# Mutating a minibinder against a RES domain-containing protein

The target is a RES domain-containing protein from Bacteroidota.

Target sequence: MLVYRIAHKKYADSLFASGLEGRWNSEGKKVLYTAESISLAYLETMNYRKGMGYNDDFRIMIIKLPQTDFSMVSSAELPSDWRDFRNYHECQKIGDRWFDDTKNLALKVPSAVVPENYNVIINTLHQDYNKVKLIEVLPFHPDERLEKIIKKYKDN

Starting binder sequence: DEELEIKLFELLNNFMMGQVPPSSVVKIFKKIKDLDPAIMLEFAEEVIEVSKNNPDLDPDESKAFKKEFKEIAEEYKKKQQ

Modelled complex:
């Protein structure tokens, strides 16, 4: 199974997880956040940066997971406001339970950007984590037509 | 110091994926004090760029967040002199 991340070049060469808190984990839970597809990784990056990597500092990470069962969270299980960053607590409870249980290497969660698609969260303390491989680190080159649209509407 | 650099850019990446709230970015950044001023400035400038268009911020929150990181960026520019 392949998963993807667009990352700054200073982070893109490693699968390092420091335990920084996030939507699906409390502080100290050492997880990696990825996207199920390159297209989702693009949309998430574009949505939060409202544009492409405008400098050559970003990379596409291709990460291979071993054949494994995964835990899955349905949008139907979540409170209606789960996408709001001010309400991370309920998502963190679910993610922390999965992390502490340590049963499955990966947790599939709805994307806050495209809820019909999934982010894939990886437990770096799972026994099969040593089978997770960084396969490729590629330049991030957004389509020139998107660059022109962004430049036209960019606030200076 | 290299581990702290990687952690800083891990924070940036997770923020760009919509997986880290803006308040956590400020909190964690303030804990990291001893990195090279050029690196701290680069990080602050990227956070400002992300905050211009971040959908998790309303206009008032975006303005306050950008103001804080602009002040931080000015601080590190002075340290480079």
């Amino acid at each position: 199974m392949l998963v993807y991340r667009i990352a700054h070049k200073k982070y893109a060469d490693s699968l390092f997880a420091s335990g920084l808190e996030g939507r699906w984990n409390s502080e100290g839970k050492k997880v990696l956040y990825t996207a199920e597809s390159i297209s989702l990784a693009y949309l998430e990056t574009m949505n939060y940066r409202k544009g492409m990597g405008y400098n050559d500092d970003f990379r596409i990470m291709i990460i291979k997971l071993p054949q494994t069962d995964f835990s899955m969270v349905s949008s139907a299980e979540l409170p209606s406001d789960w996408r709001d960053f001010r309400n991370y607590h309920e998502c963190q409870k679910i993610g922390d339970r999965w992390f502490d249980d340590t049963k499955n290497l990966a947790l599939k969660v709805p994307s806050a950007v495209v809820p019909e698609n999934y982010n894939v969260i990886i437990n770096t303390l799972h026994q099969d984590y040593n089978k997770v491989k960084l396969i490729e680190v590629l330049p991030f080159h957004p389509d020139e037509r998107l660059e022109k649209i962004i430049k036209k509407y960019k606030d200076n | 110091d290299e581990e702290l650099e990687i952690k800083l850019f891990e924070l940036l990446n997770n923020f760009m994926m919509g997986q880290v709230p803006p308040s956590s970015v400020v909190k964690i950044f303030k804990k990291i004090k001893d990195l090279d001023p050029a690196i701290m400035l680069e990080f602050a400038e990227e956070v400002i760029e992300v905050s211009k268009n971040n959908p998790d911020l309303d206009p008032d929150e975006s303005k306050a967040f950008k103001k804080e990181f602009k002040e931080i960026a000015e601080e590190y520019k002075k340290k480079q002199q």

All structures and binding effects described here are inferred by computation rather than observed in experiments.

## Step 1: P21→K + E49→D

The P21→K + E49→D variant is predicted to engage the target about as strongly as the starting design, which remains the incumbent, the best design so far. In the loop after binder helix 1, proline rests against target F85 and Y88, whereas lysine keeps only F85. On helix 3, D49 forms a salt bridge with target R49 where glutamate had no stable partner. The gain and loss may offset each other.

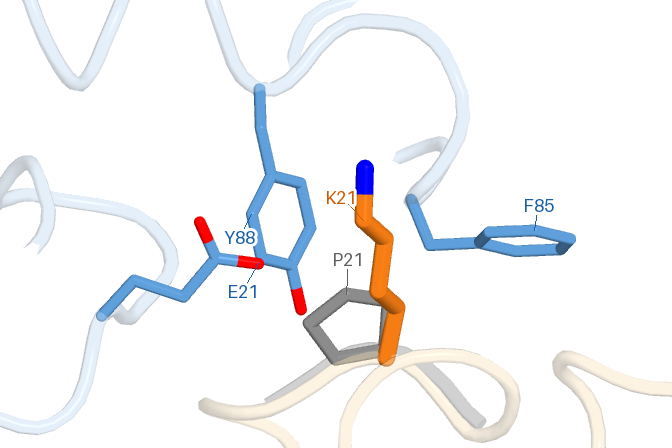
Binder P21→K beside target E21, F85 and Y88, with the old side chain gray, the new one orange and target residues blue. Throughout, dashed lines are the polar contacts of just the one model drawn; the text counts only contacts that most of the models share.

## Step 2: F9→V + G18→M

Here the F9→V + G18→M variant is assessed, and its predicted binding is weaker than the incumbent's. Valine keeps the contacts with target H8 and K10 and adds Y11. Methionine preserves glycine's backbone hydrogen bonds to target R23 and Y88 and reaches Y48. However, binder E10 and N13 lose hydrogen bonds to the backbone of target S18 and H8, respectively. Helix 1 may be seated less well, despite a new salt bridge from binder E10 to target R5.

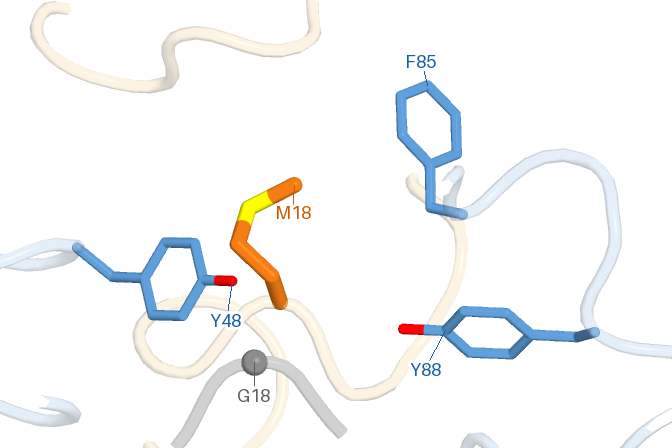
Binder G18→M with target Y48, F85 and Y88.

## Step 3: I6→L + F9→Y + V20→M

When I6→L + F9→Y + V20→M is introduced, predicted binding improves, and this variant becomes the incumbent. The helix 1 positions keep their partners: L6 lies against target Y11 and F16, and Y9 against target H8 and K10. In the loop, M20 only grazes the target, as valine did. Binder E10 gains contact with target F16 and binder P21 with target G22, while binder L11 leaves target L20. A subtly better fit is plausible, but no single mutation can be credited.

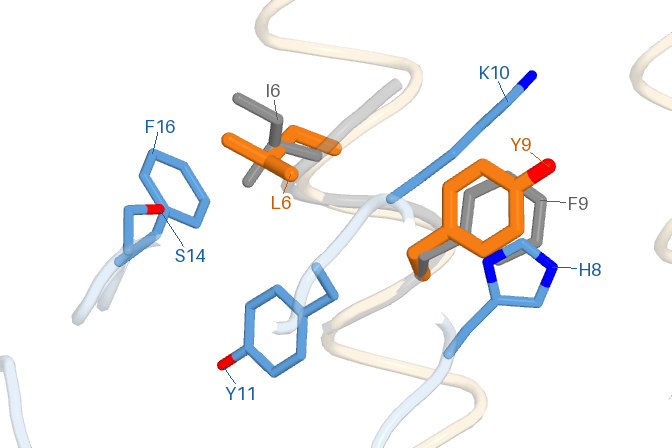
Binder I6→L + F9→Y with target H8, K10, Y11 and F16.

## Step 4: M16→Q + P22→R

The M16→Q + P22→R variant is expected to bind about as strongly as the incumbent and is not kept. On helix 1, glutamine trades methionine's packing against target R49 and F58 for a hydrogen bond to the backbone of target I6, perhaps an even exchange. On helix 2, arginine meets target F85 just as proline did.

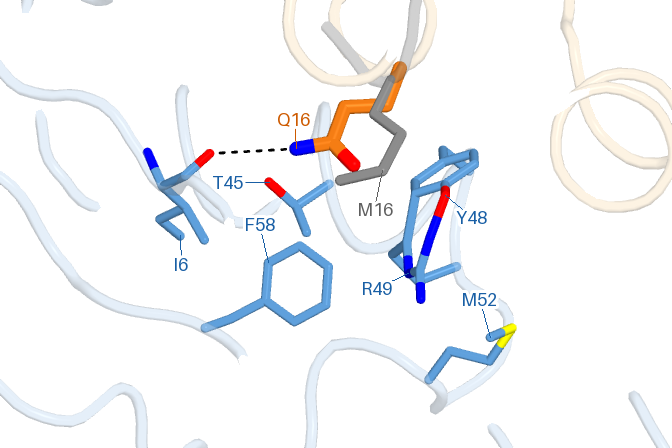
Binder M16→Q with target I6, R49 and F58.

## Step 5: E46→M + D56→L

For E46→M + D56→L, computed binding is stronger than the incumbent's, and both mutations carry forward. In the loop after helix 3, aspartate's hydrogen bond to target Y48 gives way to leucine packing against target F85 and A112. Covering these nonpolar residues without burying a charge may be favorable, although this mutation is not tested alone. On helix 3, position 46 leaves target M52 and only brushes Y48, while on helix 1, M16 gains contact with target T45.

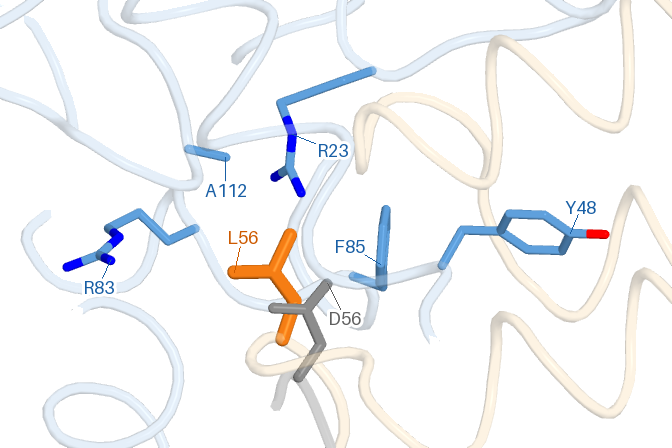
Binder D56→L with target Y48, F85 and A112.

## Step 6: Q19→D + L56→F

When Q19→D + L56→F enters the incumbent, predicted binding declines sharply, and the pair is dropped. Aspartate retains the loop's backbone pairing with target R23 and its contact with Y33, but loses glutamine's hydrogen bond to target N119. A shorter, charged side chain may suit this site poorly. Phenylalanine adds target V113 to leucine's contacts, and binder M17 shifts from target R5, Y33 and T34 toward E44 and T45. Either mutation could be responsible.

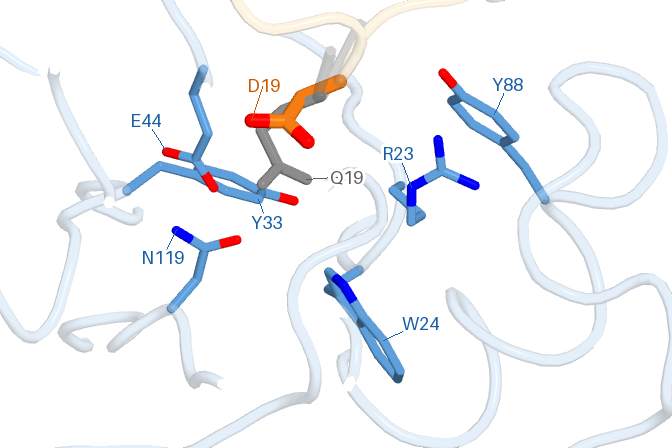
Binder Q19→D with target R23, Y33 and N119.

## Step 7: K7→T + Y9→L + N53→G

The K7→T + Y9→L + N53→G variant is predicted to engage the target far less strongly than the incumbent, which stays. T7 still meets target S18 and L20, and L9 still meets target H8, K10 and Y11. Glycine gives up asparagine's packing against target N47 and K154. These contacts hardly explain so large a decline. Losing the aromatic ring may contribute, as may the low helix propensity of threonine and glycine.

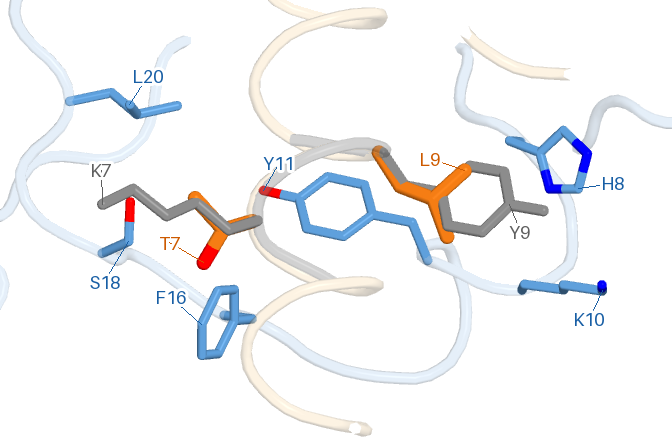
Binder K7→T + Y9→L with target H8, K10, Y11, S18 and L20.

## Step 8: E10→S + P21→Q + V50→L

The variant assessed is E10→S + P21→Q + V50→L, and its modelled binding is weaker, so the incumbent stands. On helix 1, glutamate stretches across target Y11, F16, A17 and L20 and hydrogen-bonds to both the side chain and backbone of S18. Serine bonds to target Y11 and S18 but loses the backbone bond and most of the packing, probably for lack of reach. Binder Q21 gains a backbone hydrogen bond to target Y88, and binder position 50 moves from target Y48 to R49.

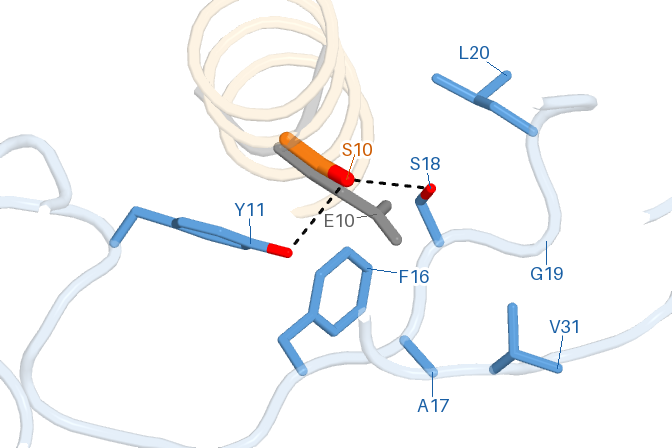
Binder E10→S with target Y11, F16, A17, S18 and L20.

## Step 9: K7→M + P21→A

With K7→M + P21→A introduced, predicted binding improves, giving a new incumbent. Methionine lies against target S18 and L20 as lysine did, and an uncharged chain may suit that leucine better. Alanine leaves target E21 and G22, sits against F85 and Y88, and hydrogen-bonds to Y88 through its backbone. Replacing proline frees a backbone NH, but glutamine also bonded to target Y88 in step 8, so such a bond does not guarantee a gain.

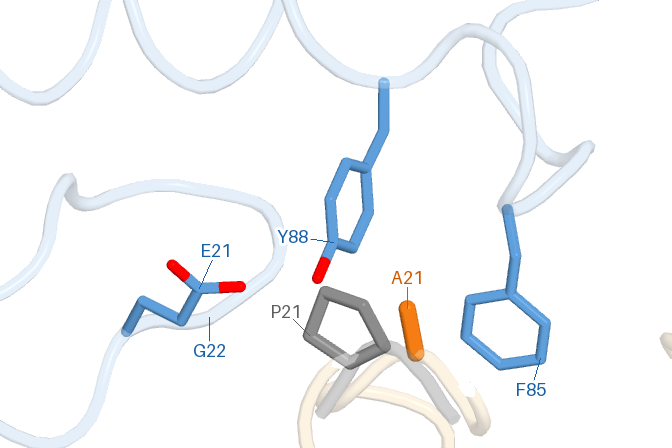
Binder P21→A with target E21, G22, F85 and Y88.

## Step 10: M17→A + A44→I

The M17→A + A44→I variant is computed to engage the target more strongly than the incumbent and replaces it. At the end of helix 1, methionine's packing against target Y33 and T34 is lost, and alanine only skims target E44 and V113. Position 44 on binder helix 3 has no stable target contact before or after. The contacts do not explain the gain, though less crowding or better packing within the binder could contribute.

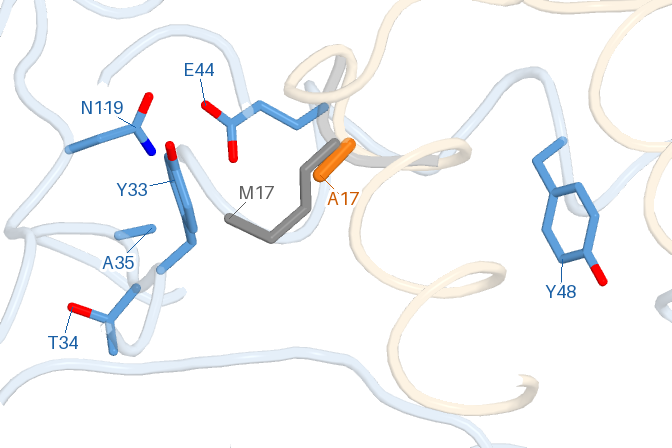
Binder M17→A with target Y33, T34 and E44.

## Step 11: L12→Q + M20→F + A21→V

For L12→Q + M20→F + A21→V, predicted binding is far weaker than the incumbent's, and none is kept. Valine loses alanine's contact with target F85 and backbone hydrogen bond to Y88, lying instead against target E21, G22 and Y88. Its branched side chain may displace the loop, since binder S24 also loses its hydrogen bond to target E21. Binder positions 12 and 20 have little or no target contact in either form, but could disturb the binder's own packing.

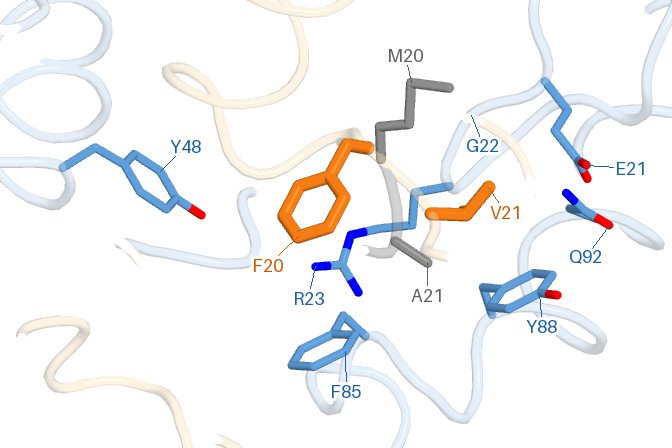
Binder M20→F + A21→V with target E21, G22, F85 and Y88.

## Step 12: K31→R + E49→V

When K31→R + E49→V is introduced, predicted binding holds steady, and the incumbent stays. On helix 2, arginine forms a salt bridge with target E27 where lysine had no lasting contact. On helix 3, valine only grazes target Y48 and M52, whereas glutamate rested against M52. Surface salt bridges often add little because water competes for both charges.

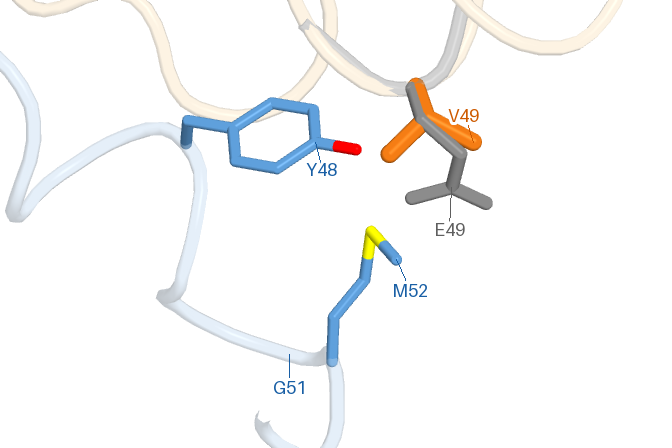
Binder E49→V with target Y48, G51 and M52.

## Step 13: K31→R + V50→A

The K31→R + V50→A variant is predicted to bind about as strongly as the incumbent and is set aside. Arginine again pairs with target E27, while alanine on helix 3 loses most of valine's contact with target Y48. The effects may be small or may cancel.

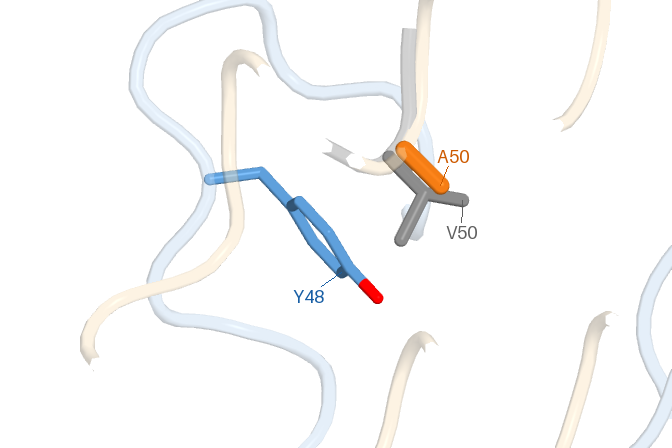
Binder V50→A with target Y48.

## Step 14: S62→K + E75→K

Here S62→K + E75→K is assessed, and its computed binding is on par with that of the incumbent, which remains. Neither helix 4 position contacts the target steadily before or after, so the added positive charge probably finds no partner.

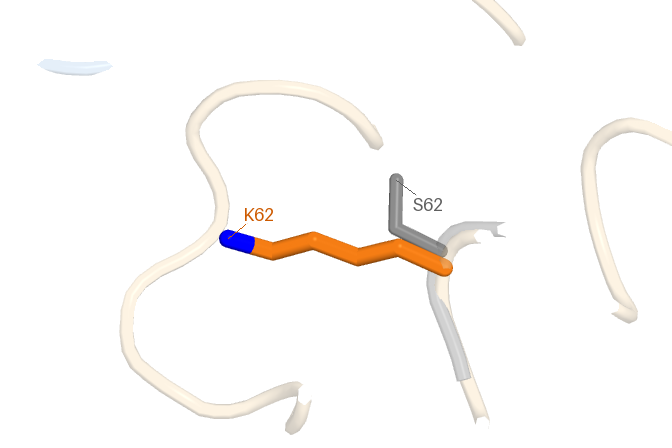
Binder S62→K, with no target residue near enough to draw.

## Step 15: I28→V + V50→A

On introducing I28→V + V50→A, expected binding holds steady, leaving the incumbent in place. Shortening isoleucine on helix 2 loosens its contact with target L20, while alanine this time stays against target Y48. Both positions appear to tolerate a smaller nonpolar side chain.

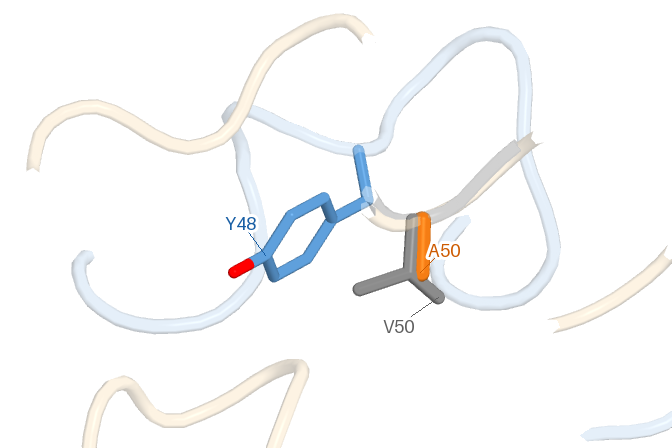
Binder V50→A beside target Y48.

## Step 16: L6→F + L57→V

The L6→F + L57→V variant is predicted to engage the target less strongly than the incumbent and is discarded. Binder L6 spans target Y11 and F16, but phenylalanine meets only F16, perhaps because its rigid ring fits less easily. In the loop, valine keeps leucine's contact with target F85, yet nearby binder E61 loses its salt bridge to target R86. Either site could account for the decline.

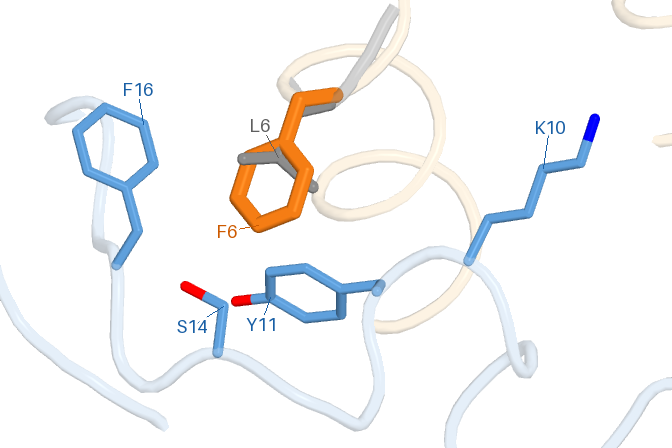
Binder L6→F with target K10, Y11, S14 and F16.

## Step 17: K31→R + E49→V + E71→K

For K31→R + E49→V + E71→K, modelled binding is on par with the incumbent's, and nothing is adopted. Arginine again bridges to target E27, valine meets target G51 in place of M52, and position 71 on helix 4 still has no stable target contact. As in steps 12 and 13, the salt bridge brings no evident benefit.

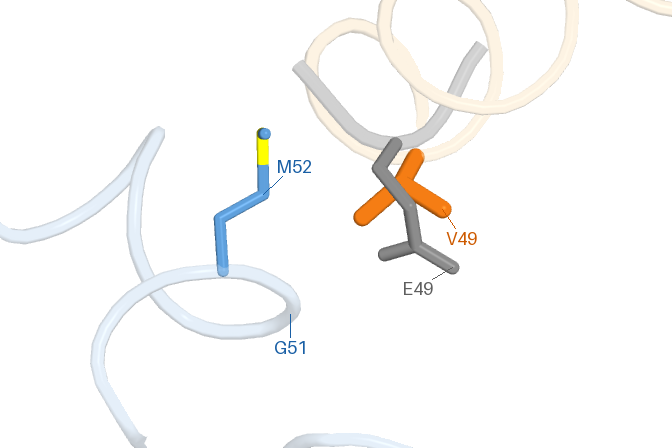
Binder E49→V with target G51 and M52.

## The best design

The incumbent from step 10 is the best overall. It carries I6→L + K7→M + F9→Y + M17→A + V20→M + P21→A + A44→I + E46→M + D56→L. Its interface is modelled with confidence, and its predicted binding is far stronger than the starting design's.

Final binder sequence: DEELELMLYELLNNFMAGQMAPSSVVKIFKKIKDLDPAIMLEFIEMVIEVSKNNPLLDPDESKAFKKEFKEIAEEYKKKQQ

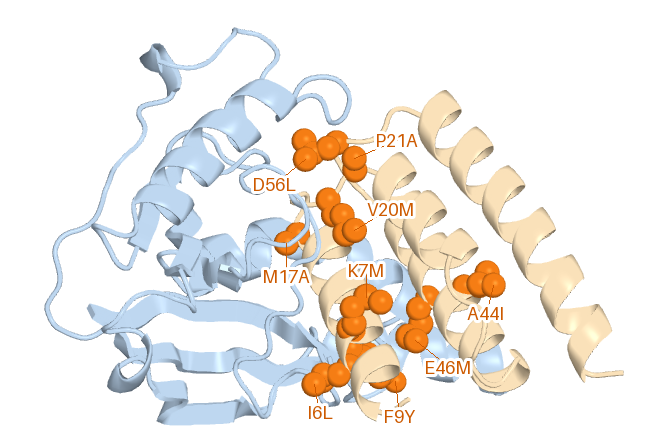
The final complex, with the target pale blue, the binder pale orange and side chains that differ from the start as orange spheres.

## What this target wants from a binder

Because mutations come in groups, preferences at single positions are inferences. On helix 1, the predictions favor leucine at 6 against target Y11 and F16, methionine at 7 against target L20, and an aromatic ring at 9 beside target H8 and K10. They also favor glutamate at 10, long enough to bond to the backbone of target S18, and accept a small alanine at 17.

In the following binder loop, they favor hydrogen bonding: G18 and Q19 to target R23 through their backbones, the Q19 side chain to target N119, and the A21 backbone to target Y88. After helix 3, they favor nonpolar leucines at 56 and 57 over target F85.

The predictions argue against phenylalanine at binder positions 6, 20 or 56, aliphatic residues at 9, serine at 10, bulk at 18, aspartate at 19, valine at 21 and glycine at 53, each part of a variant computed to bind more weakly. Extra peripheral salt bridges and added charge on helix 4 offer no predicted advantage.